# Nanobody design against an Enterobacteriaceae TfoX/Sxy family protein

Target sequence: MRVKDLPNLSLQYEIWLWEVGISDVHTLKAYGAKECWLRLRTIKKNCGVKALYALEGAIIGLHEAALPAETRRELYEWFTRQPSLVSE

Starting nanobody, numbered sequentially like the target: QVQLQESGGGLVQAGGSLRLSCAASGISVSEAAGAWYRQTPGKQRERIAIIPRNGNTDYVDSVKGRFTISRDDAKNTMYLQMNSLIPEDTAVYYCNLSRVSRGRLGAFWGRGTQVTVSS

In silico complex, binder last:
Amino acid sequence: MRVKDLPNLSLQYEIWLWEVGISDVHTLKAYGAKECWLRLRTIKKNCGVKALYALEGAIIGLHEAALPAETRRELYEWFTRQPSLVSE
Amino acid sequence: QVQLQESGGGLVQAGGSLRLSCAASGISVSEAAGAWYRQTPGKQRERIAIIPRNGNTDYVDSVKGRFTISRDDAKNTMYLQMNSLIPEDTAVYYCNLSRVSRGRLGAFWGRGTQVTVSS
């Protein structure tokens, strides 16, 4: 199974993730949504919390709209704590 | 500047064990995703083990159950414990650390250490 075939993801996501060292489903699952998101935002313009939800859904096998409410809340809270790339 | 220095390679008989070390300076192993790669002549470098910042390790099938990646934050060192070695494990082994800093993904490599497994 390829990264592009996971829920919420696409060929474009597969290309971006490959460029940041995440070239297969096993690596994506081992890294987890948060680390993948941190790497992805170095090359993806407008990388917001929706990309984080998409990655988590891809890992656990759910469409992003179907993420449990507690999962979405935890990811959102984590996302709000991340420093801006400009201020880094 | 970042430097990675591998040690612990050498010649070992099949069935034996080695522990590779990757001492880091200029970067904390705790702030990077770690990996071990290996390369045999004429082949592409293969990533065989990973330890992301969250600690979820993963391995290629050919080493799963025999190799263990780990890190020691206090010593700023990453390790690869290699057990039940077979001649097919003969390769140059490279450590790799990568992290996002100032909006950029940087990747850092050691020079490599030779592991030779005799039958």
């Amino acid at each position: 199974m390829r990264v592009k075939d996971l829920p919420n993801l696409s060929l474009q996501y597969e290309i971006w993730l490959w460029e940041v060292g995440i070239s297969d489903v096993h690596t994506l699952k081992a890294y987890g949504a948060k680390e993948c998101w941190l790497r992805l935002r170095t090359i993806k313009k407008n990388c917001g919390v929706k990309a984080l939800y998409a990655l988590e859904g891809a890992i656990i096998g759910l469409h992003e709209a179907a993420l449990p409410a507690e999962t979405r809340r935890e990811l959102y809270e984590w996302f709000t704590r991340q420093p801006s790339l400009v201020s880094e | 500047q970042v430097q990675l220095q591998e040690s612990g390679g050498g010649l070992v008989q099949a069935g034996g064990s080695l522990r590779l070390s990757c001492a880091a300076s200029g970067i904390s192993v705790s702030e990077a995703a770690g990996a071990w790669y290996r390369q045999t002549p004429g082949k592409q470098r293969e990533r065989i083990a990973i330890i992301p910042r969250n600690g979820n390790t993963d391995y290629v099938d050919s080493v799963k159950g025999r190799f263990t990646i780990s890190r020691d934050d206090a010593k700023n060192t990453m390790y690869l414990q290699m057990n039940s070695l077979i001649p097919e494990d003969t390769a140059v082994y490279y450590c790799n650390l990568s992290r996002v800093s100032r909006g950029r993904l940087g990747a850092f490599w050691g020079r490599g250490t030779q592991v030779t497994v005799s039958s």

All structures and binding effects described here were computed, and none was measured.

## CDR3 and CDR2 against the target's helices

With Val100Ala/Leu105Gly, the modelled complex seemed far more loosely bound than with the starting nanobody, the initial parent sequence. In CDR3, Val100 had rested against the target's Arg39 and Thr42, and Leu105 against its Val20 and Arg39. The mutant could not be placed reliably on the target. Both mutations removed hydrocarbon from around Arg39, whose long stem offers a nonpolar surface, so lost packing was a likely cause, though the two were not separated. The parent sequence was kept.

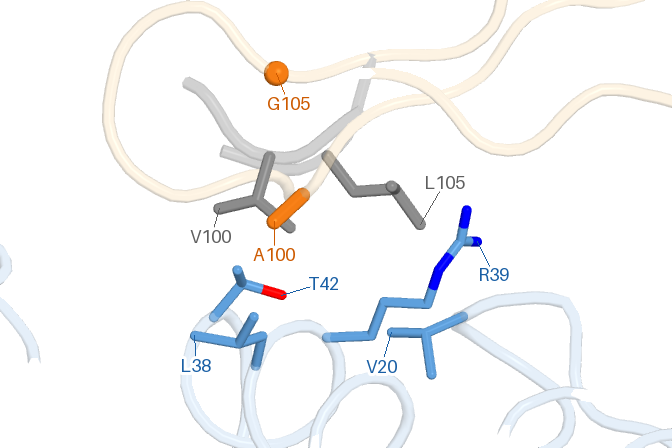
Val100Ala/Leu105Gly laid onto the parent's pose by target Val20, Leu38, Arg39 and Thr42, with old side chains gray, new ones orange and target residues blue. Only one of the repeated predictions is pictured each time, with dashes for its possible hydrogen bonds; the text goes by what most predictions agree on, which may be fewer bonds.

For Pro52Asp, predicted binding to the target was much lower. Pro52, in the nanobody's CDR2, had lain against target Tyr31, and without it no dependable binding arrangement emerged. Proline offers a compact nonpolar ring to an aromatic neighbor and also restrains its own loop. Aspartate probably gave up both benefits while bringing a charge that is costly to bury.

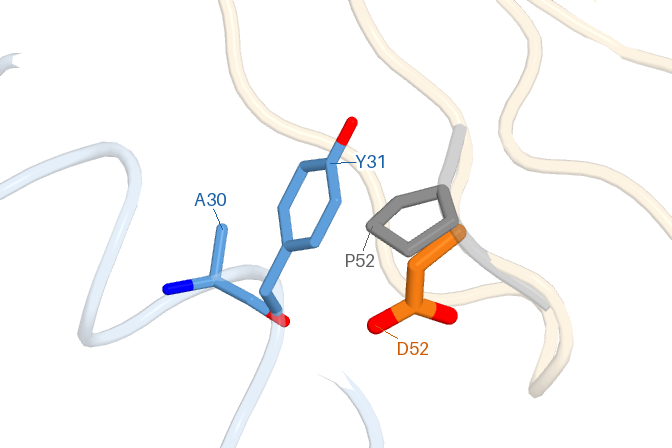
Pro52Asp superimposed on the parent's pose, near target Ala30 and Tyr31.

The Arg53Leu/Gly103Phe mutant was predicted to bind about as well as the parent sequence and was not adopted. In CDR2, Arg53 had formed a salt bridge with target Glu35, whereas leucine leaned on that residue and hydrogen-bonded to it through the nanobody backbone. In CDR3, Gly103 had made a backbone hydrogen bond to target Glu88, whereas phenylalanine lay against the target's Arg41, Pro83, Ser84 and Leu85. The nanobody's Val100 also reached target Leu38. New packing may have offset the lost polar contacts, or each mutation may have mattered little.

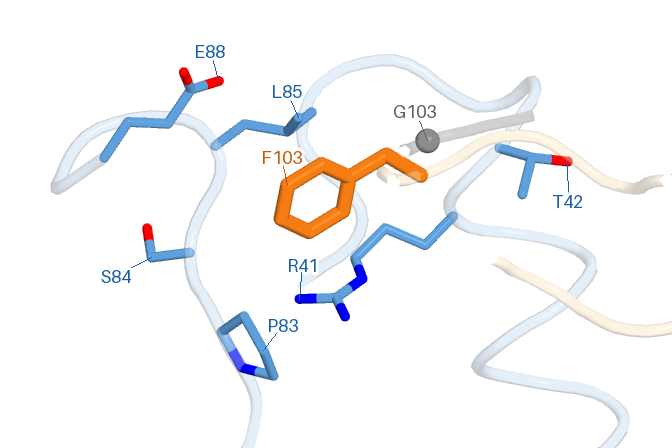
Gly103Phe among target Arg41, Thr42, Pro83, Ser84, Leu85 and Glu88.

Our model estimated that Ala33Trp/Pro52Arg/Arg104Ile sharply diminished binding. Ala33 in CDR1 and Pro52 in CDR2 had both sat against target Tyr31, while Arg104 in CDR3 had only grazed target Thr42. The position of the mutant on the target was left uncertain. Two large side chains replacing two small ones plausibly crowded Tyr31, although the loss could not be assigned to any one of the three mutations.

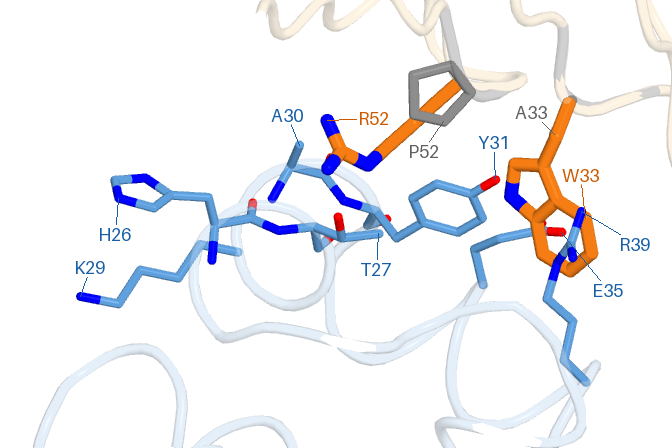
Ala33Trp and Pro52Arg laid onto the parent's pose, with target residues including Thr27, Ala30, Tyr31 and Glu35.

## CDR3 and the target's C-terminal segment

Gly106Tyr came out as a likely tighter binder and became the parent sequence. Neither glycine nor tyrosine at this CDR3 position made a lasting contact with the target, so direct contacts did not explain the gain. Replacing a flexible glycine may have steadied the loop. In the new parent's model, the nanobody's Arg102 and Gly103 no longer engaged target Glu88 as they had at the start.

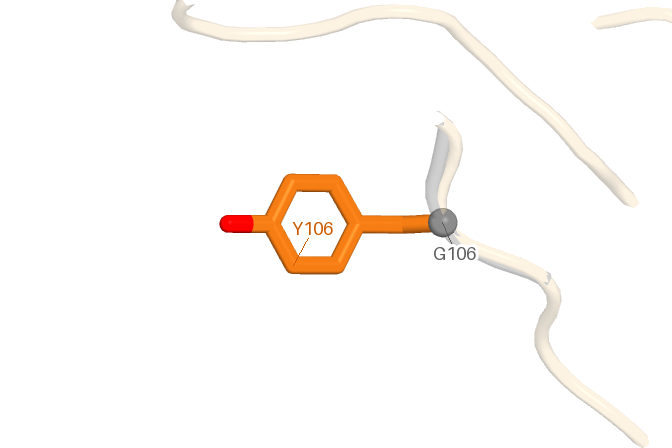
Gly106Tyr in the nanobody, with no target residue near enough to be drawn.

Predicted binding after Gly103Leu/Ala107Ser was about the same, and the pair was not carried forward. Gly103 had only brushed the target's Thr42 and Leu85, while leucine settled against its Arg41 and Leu85. Nanobody position 107 had no persistent target contact with either side chain. Leucine suited the nonpolar surface of a leucine and an arginine stem, but the added contact brought no net benefit in this combination.

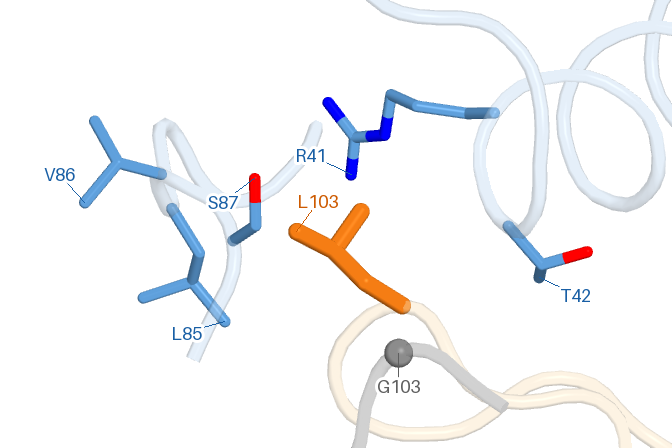
Gly103Leu beside target Arg41, Thr42, Leu85, Val86 and Ser87.

With Pro52Glu/Gly103Thr, the predicted complex seemed much more loosely bound. No trustworthy pose remained to show what replaced Pro52's contact with target Tyr31, or Gly103's light touch on target Thr42 and Leu85. Nanobody position 103 had already accepted larger residues, whereas an acid at 52 had been damaging alone. Glutamate was therefore the stronger suspect, though threonine was not tested separately.

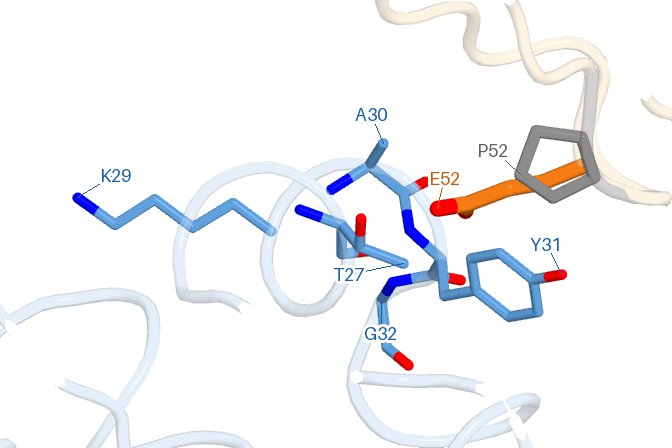
Pro52Glu overlaid on the parent's pose, near target Thr27, Lys29, Ala30, Tyr31 and Gly32.

## Polar contacts with target Arg39 and Glu35

For Val29Phe/Ser98Thr/Gly103Leu, computed binding held roughly steady, leaving the parent sequence unchanged. In CDR3, threonine preserved the hydrogen bond from Ser98's position to target Arg39, as suited a residue that also carries a hydroxyl. Leu103 again met the target's Arg41 and Leu85, and CDR1 position 29 had no stable target contact before or after. Elsewhere, the nanobody's Val100 gained target Leu38, while its framework Arg47 lost a hydrogen bond to target Thr27. These gains and losses may have balanced.

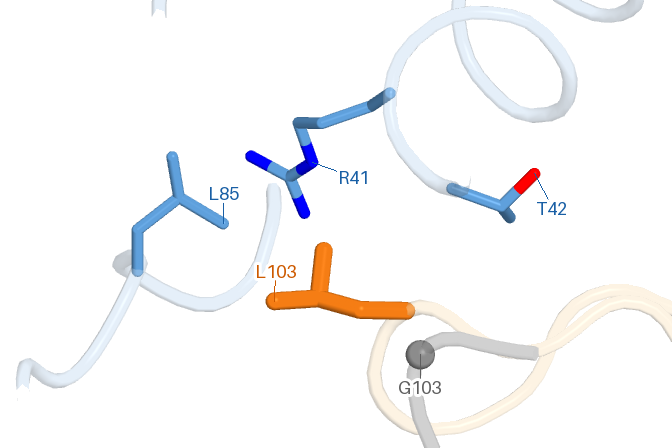
Gly103Leu next to target Arg41, Thr42 and Leu85.

The Arg53Asn/Arg102Thr mutant was expected to bind less avidly than the parent sequence. Asparagine reduced Arg53's salt bridge with target Glu35 to a neutral hydrogen bond. In CDR3, Arg102 had held no regular contact, and threonine only skimmed target Leu85. Losing the charge pair was a reasonable explanation, but the earlier mutant with Leu53 had lost it too and stayed level. Leucine's packing or its partner Phe103 might have compensated there, and removing Arg102 might have contributed here.

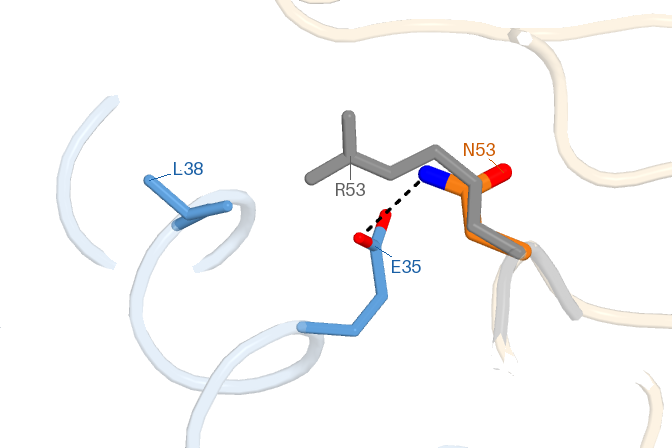
Arg53Asn facing target Glu35 and Leu38.

Our model estimated that Val29Ile/Ser98Asp/Gly103Leu greatly diminished binding. Asp98 replaced serine's hydrogen bond with a salt bridge and close packing to target Arg39, which looked attractive in isolation. Ile29 made no consistent target contact, and Leu103 lay against target Glu88 instead of Arg41 and Leu85. The nanobody's Val100 gained target Leu38, and its Asn56 formed a backbone-to-backbone hydrogen bond with target Ala30.

However, the nanobody's Ile50 lost contact with target Thr27, and its Asn54 lost hydrogen bonds to the backbone of target Ala30 and Tyr31. Since Leu103 had been tolerated twice, Asp98 was the likelier cause, though it was not isolated. Its charge may have been costly to strip of water, or may have shifted the nanobody enough to disturb CDR2.

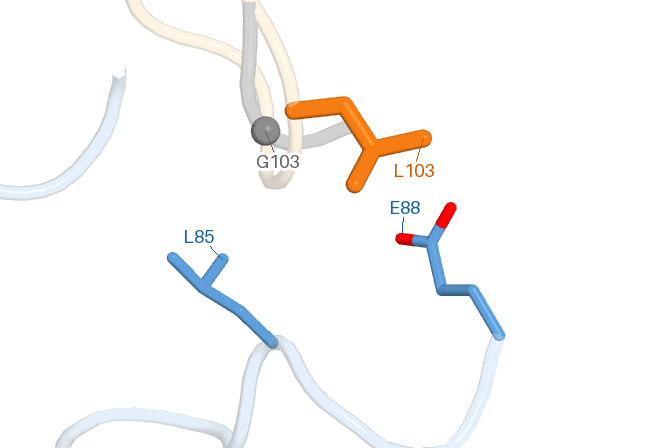
Gly103Leu with target Leu85 and Glu88.

## The surfaces around target Tyr31 and Arg39

Ala33Phe emerged as a likely far looser binder than the parent sequence. Alanine's methyl group had fitted against target Tyr31, and with phenylalanine the model found no convincing placement. Aromatic rings can pair favorably, but only where there is room. This single mutation, together with the earlier mutant containing Trp33, suggested that the CDR1 site was too tight for one.

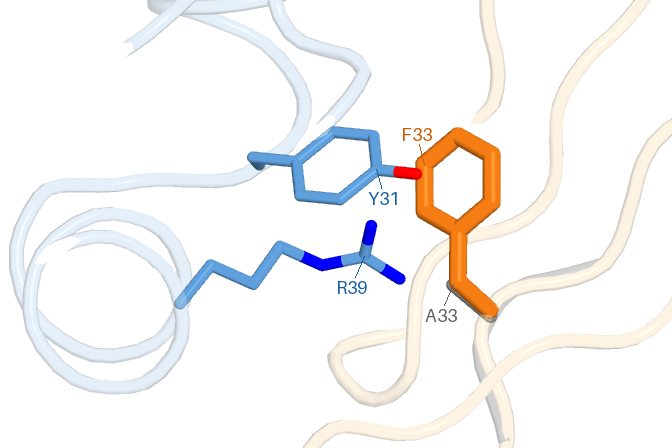
Ala33Phe laid onto the parent's pose, beside target Tyr31 and Arg39.

Predicted binding after Ser98Thr/Gly103Leu was stronger, and this mutant became the parent sequence. Thr98 kept the hydrogen bond to target Arg39 while adding a methyl group. Leu103 turned glycine's glancing contacts into packing against the target's Arg41, Leu85 and Ser87. Better filling of that surface may have helped, but neither mutation was tested alone. The same pair had given no gain alongside Val29Phe, which suggested that Phe29 carried an indirect cost despite lacking a steady target contact.

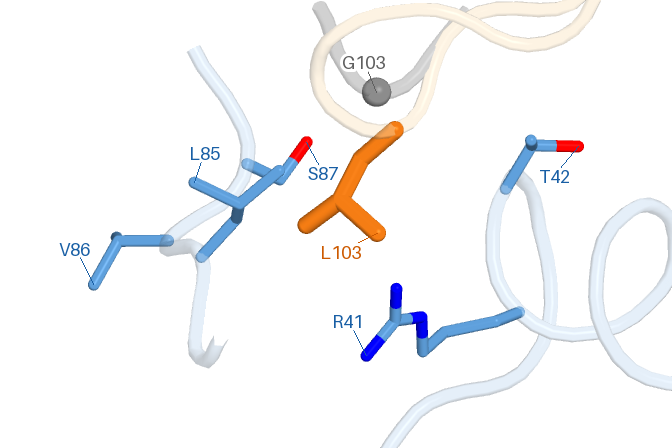
Gly103Leu against target Arg41, Thr42, Leu85, Val86 and Ser87.

With Asn54Asp/Thr98Asp/Arg104Pro, the modelled complex seemed far more loosely bound. In the parent, Asn54 had hydrogen-bonded to the backbone of target Ala30 and Tyr31, Thr98 had bonded to target Arg39, and Arg104 had lightly touched target Thr42. The mutant's binding mode could not be established. Aspartate cannot donate hydrogen bonds as asparagine does, Asp98 had already appeared in a poorly performing mutant, and proline could have distorted CDR3. Any of these might have been responsible.

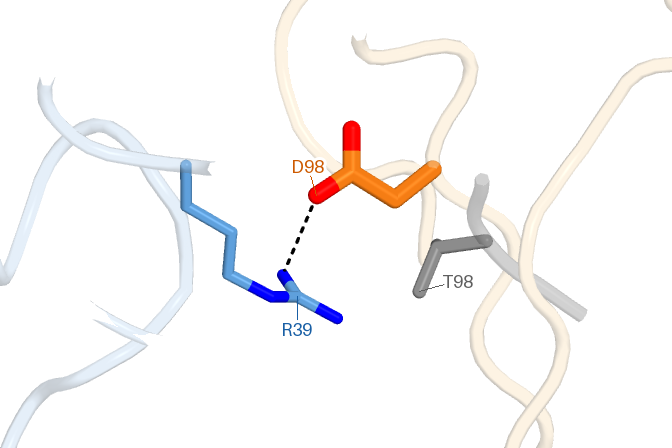
Thr98Asp with target Arg39.

For Ile50Pro, computed binding to the target was much lower. Ile50, at the start of CDR2, had spanned the target's Thr27 and Tyr31, and the mutant yielded no credible complex. Proline has a shorter reach than isoleucine and lacks a backbone amide hydrogen, so it probably sacrificed packing and may have disrupted the strand supporting the loop.

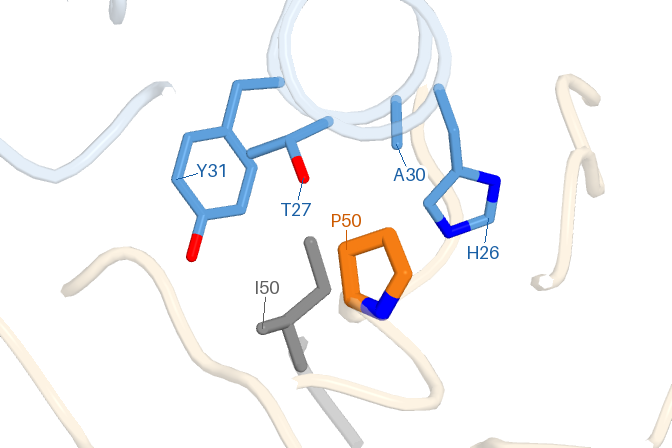
Ile50Pro near target His26, Thr27, Ala30 and Tyr31.

The Ile50Pro/Asn56Asp/Leu105Tyr mutant was predicted to bind far less avidly than the parent sequence, again without a well-defined pose. Besides Ile50, it altered Asn56, which had rested on target Ala30 and hydrogen-bonded to its backbone, and Leu105, which had covered target Val20 and Arg39. Because Ile50Pro was so damaging alone, the result said little about Asp56 or Tyr105.

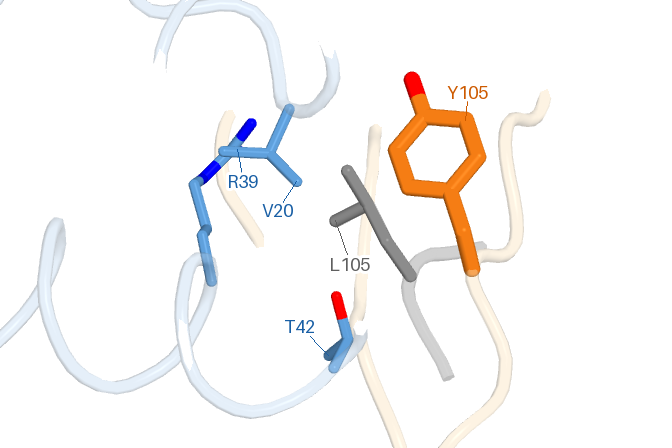
Leu105Tyr superimposed on the parent's pose, by target Val20, Arg39 and Thr42.

Our model estimated that Val100Ile/Ser101Val/Arg104Lys boosted binding, and all three CDR3 mutations were kept. Ile100 retained valine's contacts with the target's Arg39 and Thr42 and extended to Leu38. Position 101 still had no sustained target contact, and Lys104 grazed target Thr42 as arginine had. Isoleucine's extra carbon offered the most visible explanation. It was not isolated, however, and Val100 had reached target Leu38 in earlier mutants that did not improve.

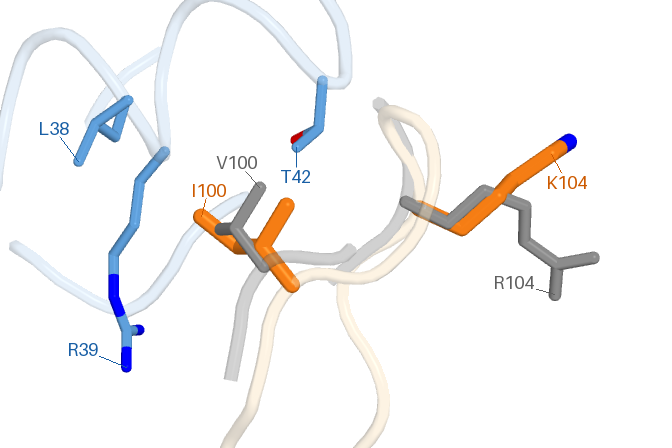
Val100Ile and Arg104Lys beside target Leu38, Arg39 and Thr42.

## The assembled interface

The best design overall carried Ser98Thr/Val100Ile/Ser101Val/Gly103Leu/Arg104Lys/Gly106Tyr, all in CDR3. It was predicted to bind far better than the starting nanobody, with a confidently modelled interface.

Final sequence: QVQLQESGGGLVQAGGSLRLSCAASGISVSEAAGAWYRQTPGKQRERIAIIPRNGNTDYVDSVKGRFTISRDDAKNTMYLQMNSLIPEDTAVYYCNLTRIVRLKLYAFWGRGTQVTVSS

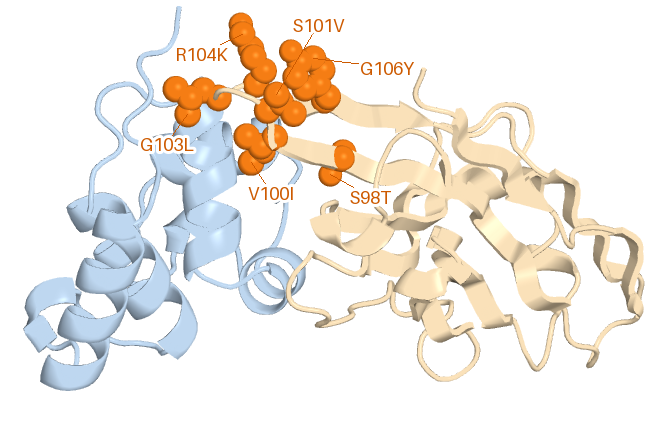
The whole final complex, with the target pale blue, the nanobody pale orange and side chains that differ from the start as orange spheres.

## What the target asks of a binder

Around target Tyr31, the predictions favored keeping the nanobody's close nonpolar fit: small Ala33, branched Ile50 and compact Pro52. The nanobody's Asn54 and Asn56 supplied hydrogen bonds to the target backbone there, and its Arg53 paired with target Glu35. Framework Arg47 bonded to the backbone of target Gly21, and CDR2 Asp58 rested on target His26, though neither was varied.

Around target Arg39, the predictions favored a neutral hydroxyl at nanobody position 98, flanked by aliphatic Ile100 and Leu105. They also favored Leu103 against the target's Arg41, Leu85 and Ser87 when combined with Thr98, and tyrosine at 106 despite its lack of steady contact.

The clearest nanobody changes to avoid were a bulky aromatic at 33, proline at 50 and an acid at 52. Evidence from combined mutations also argued against shrinking 100 and 105 together, and against aspartate at 98, even though it could form a salt bridge with target Arg39.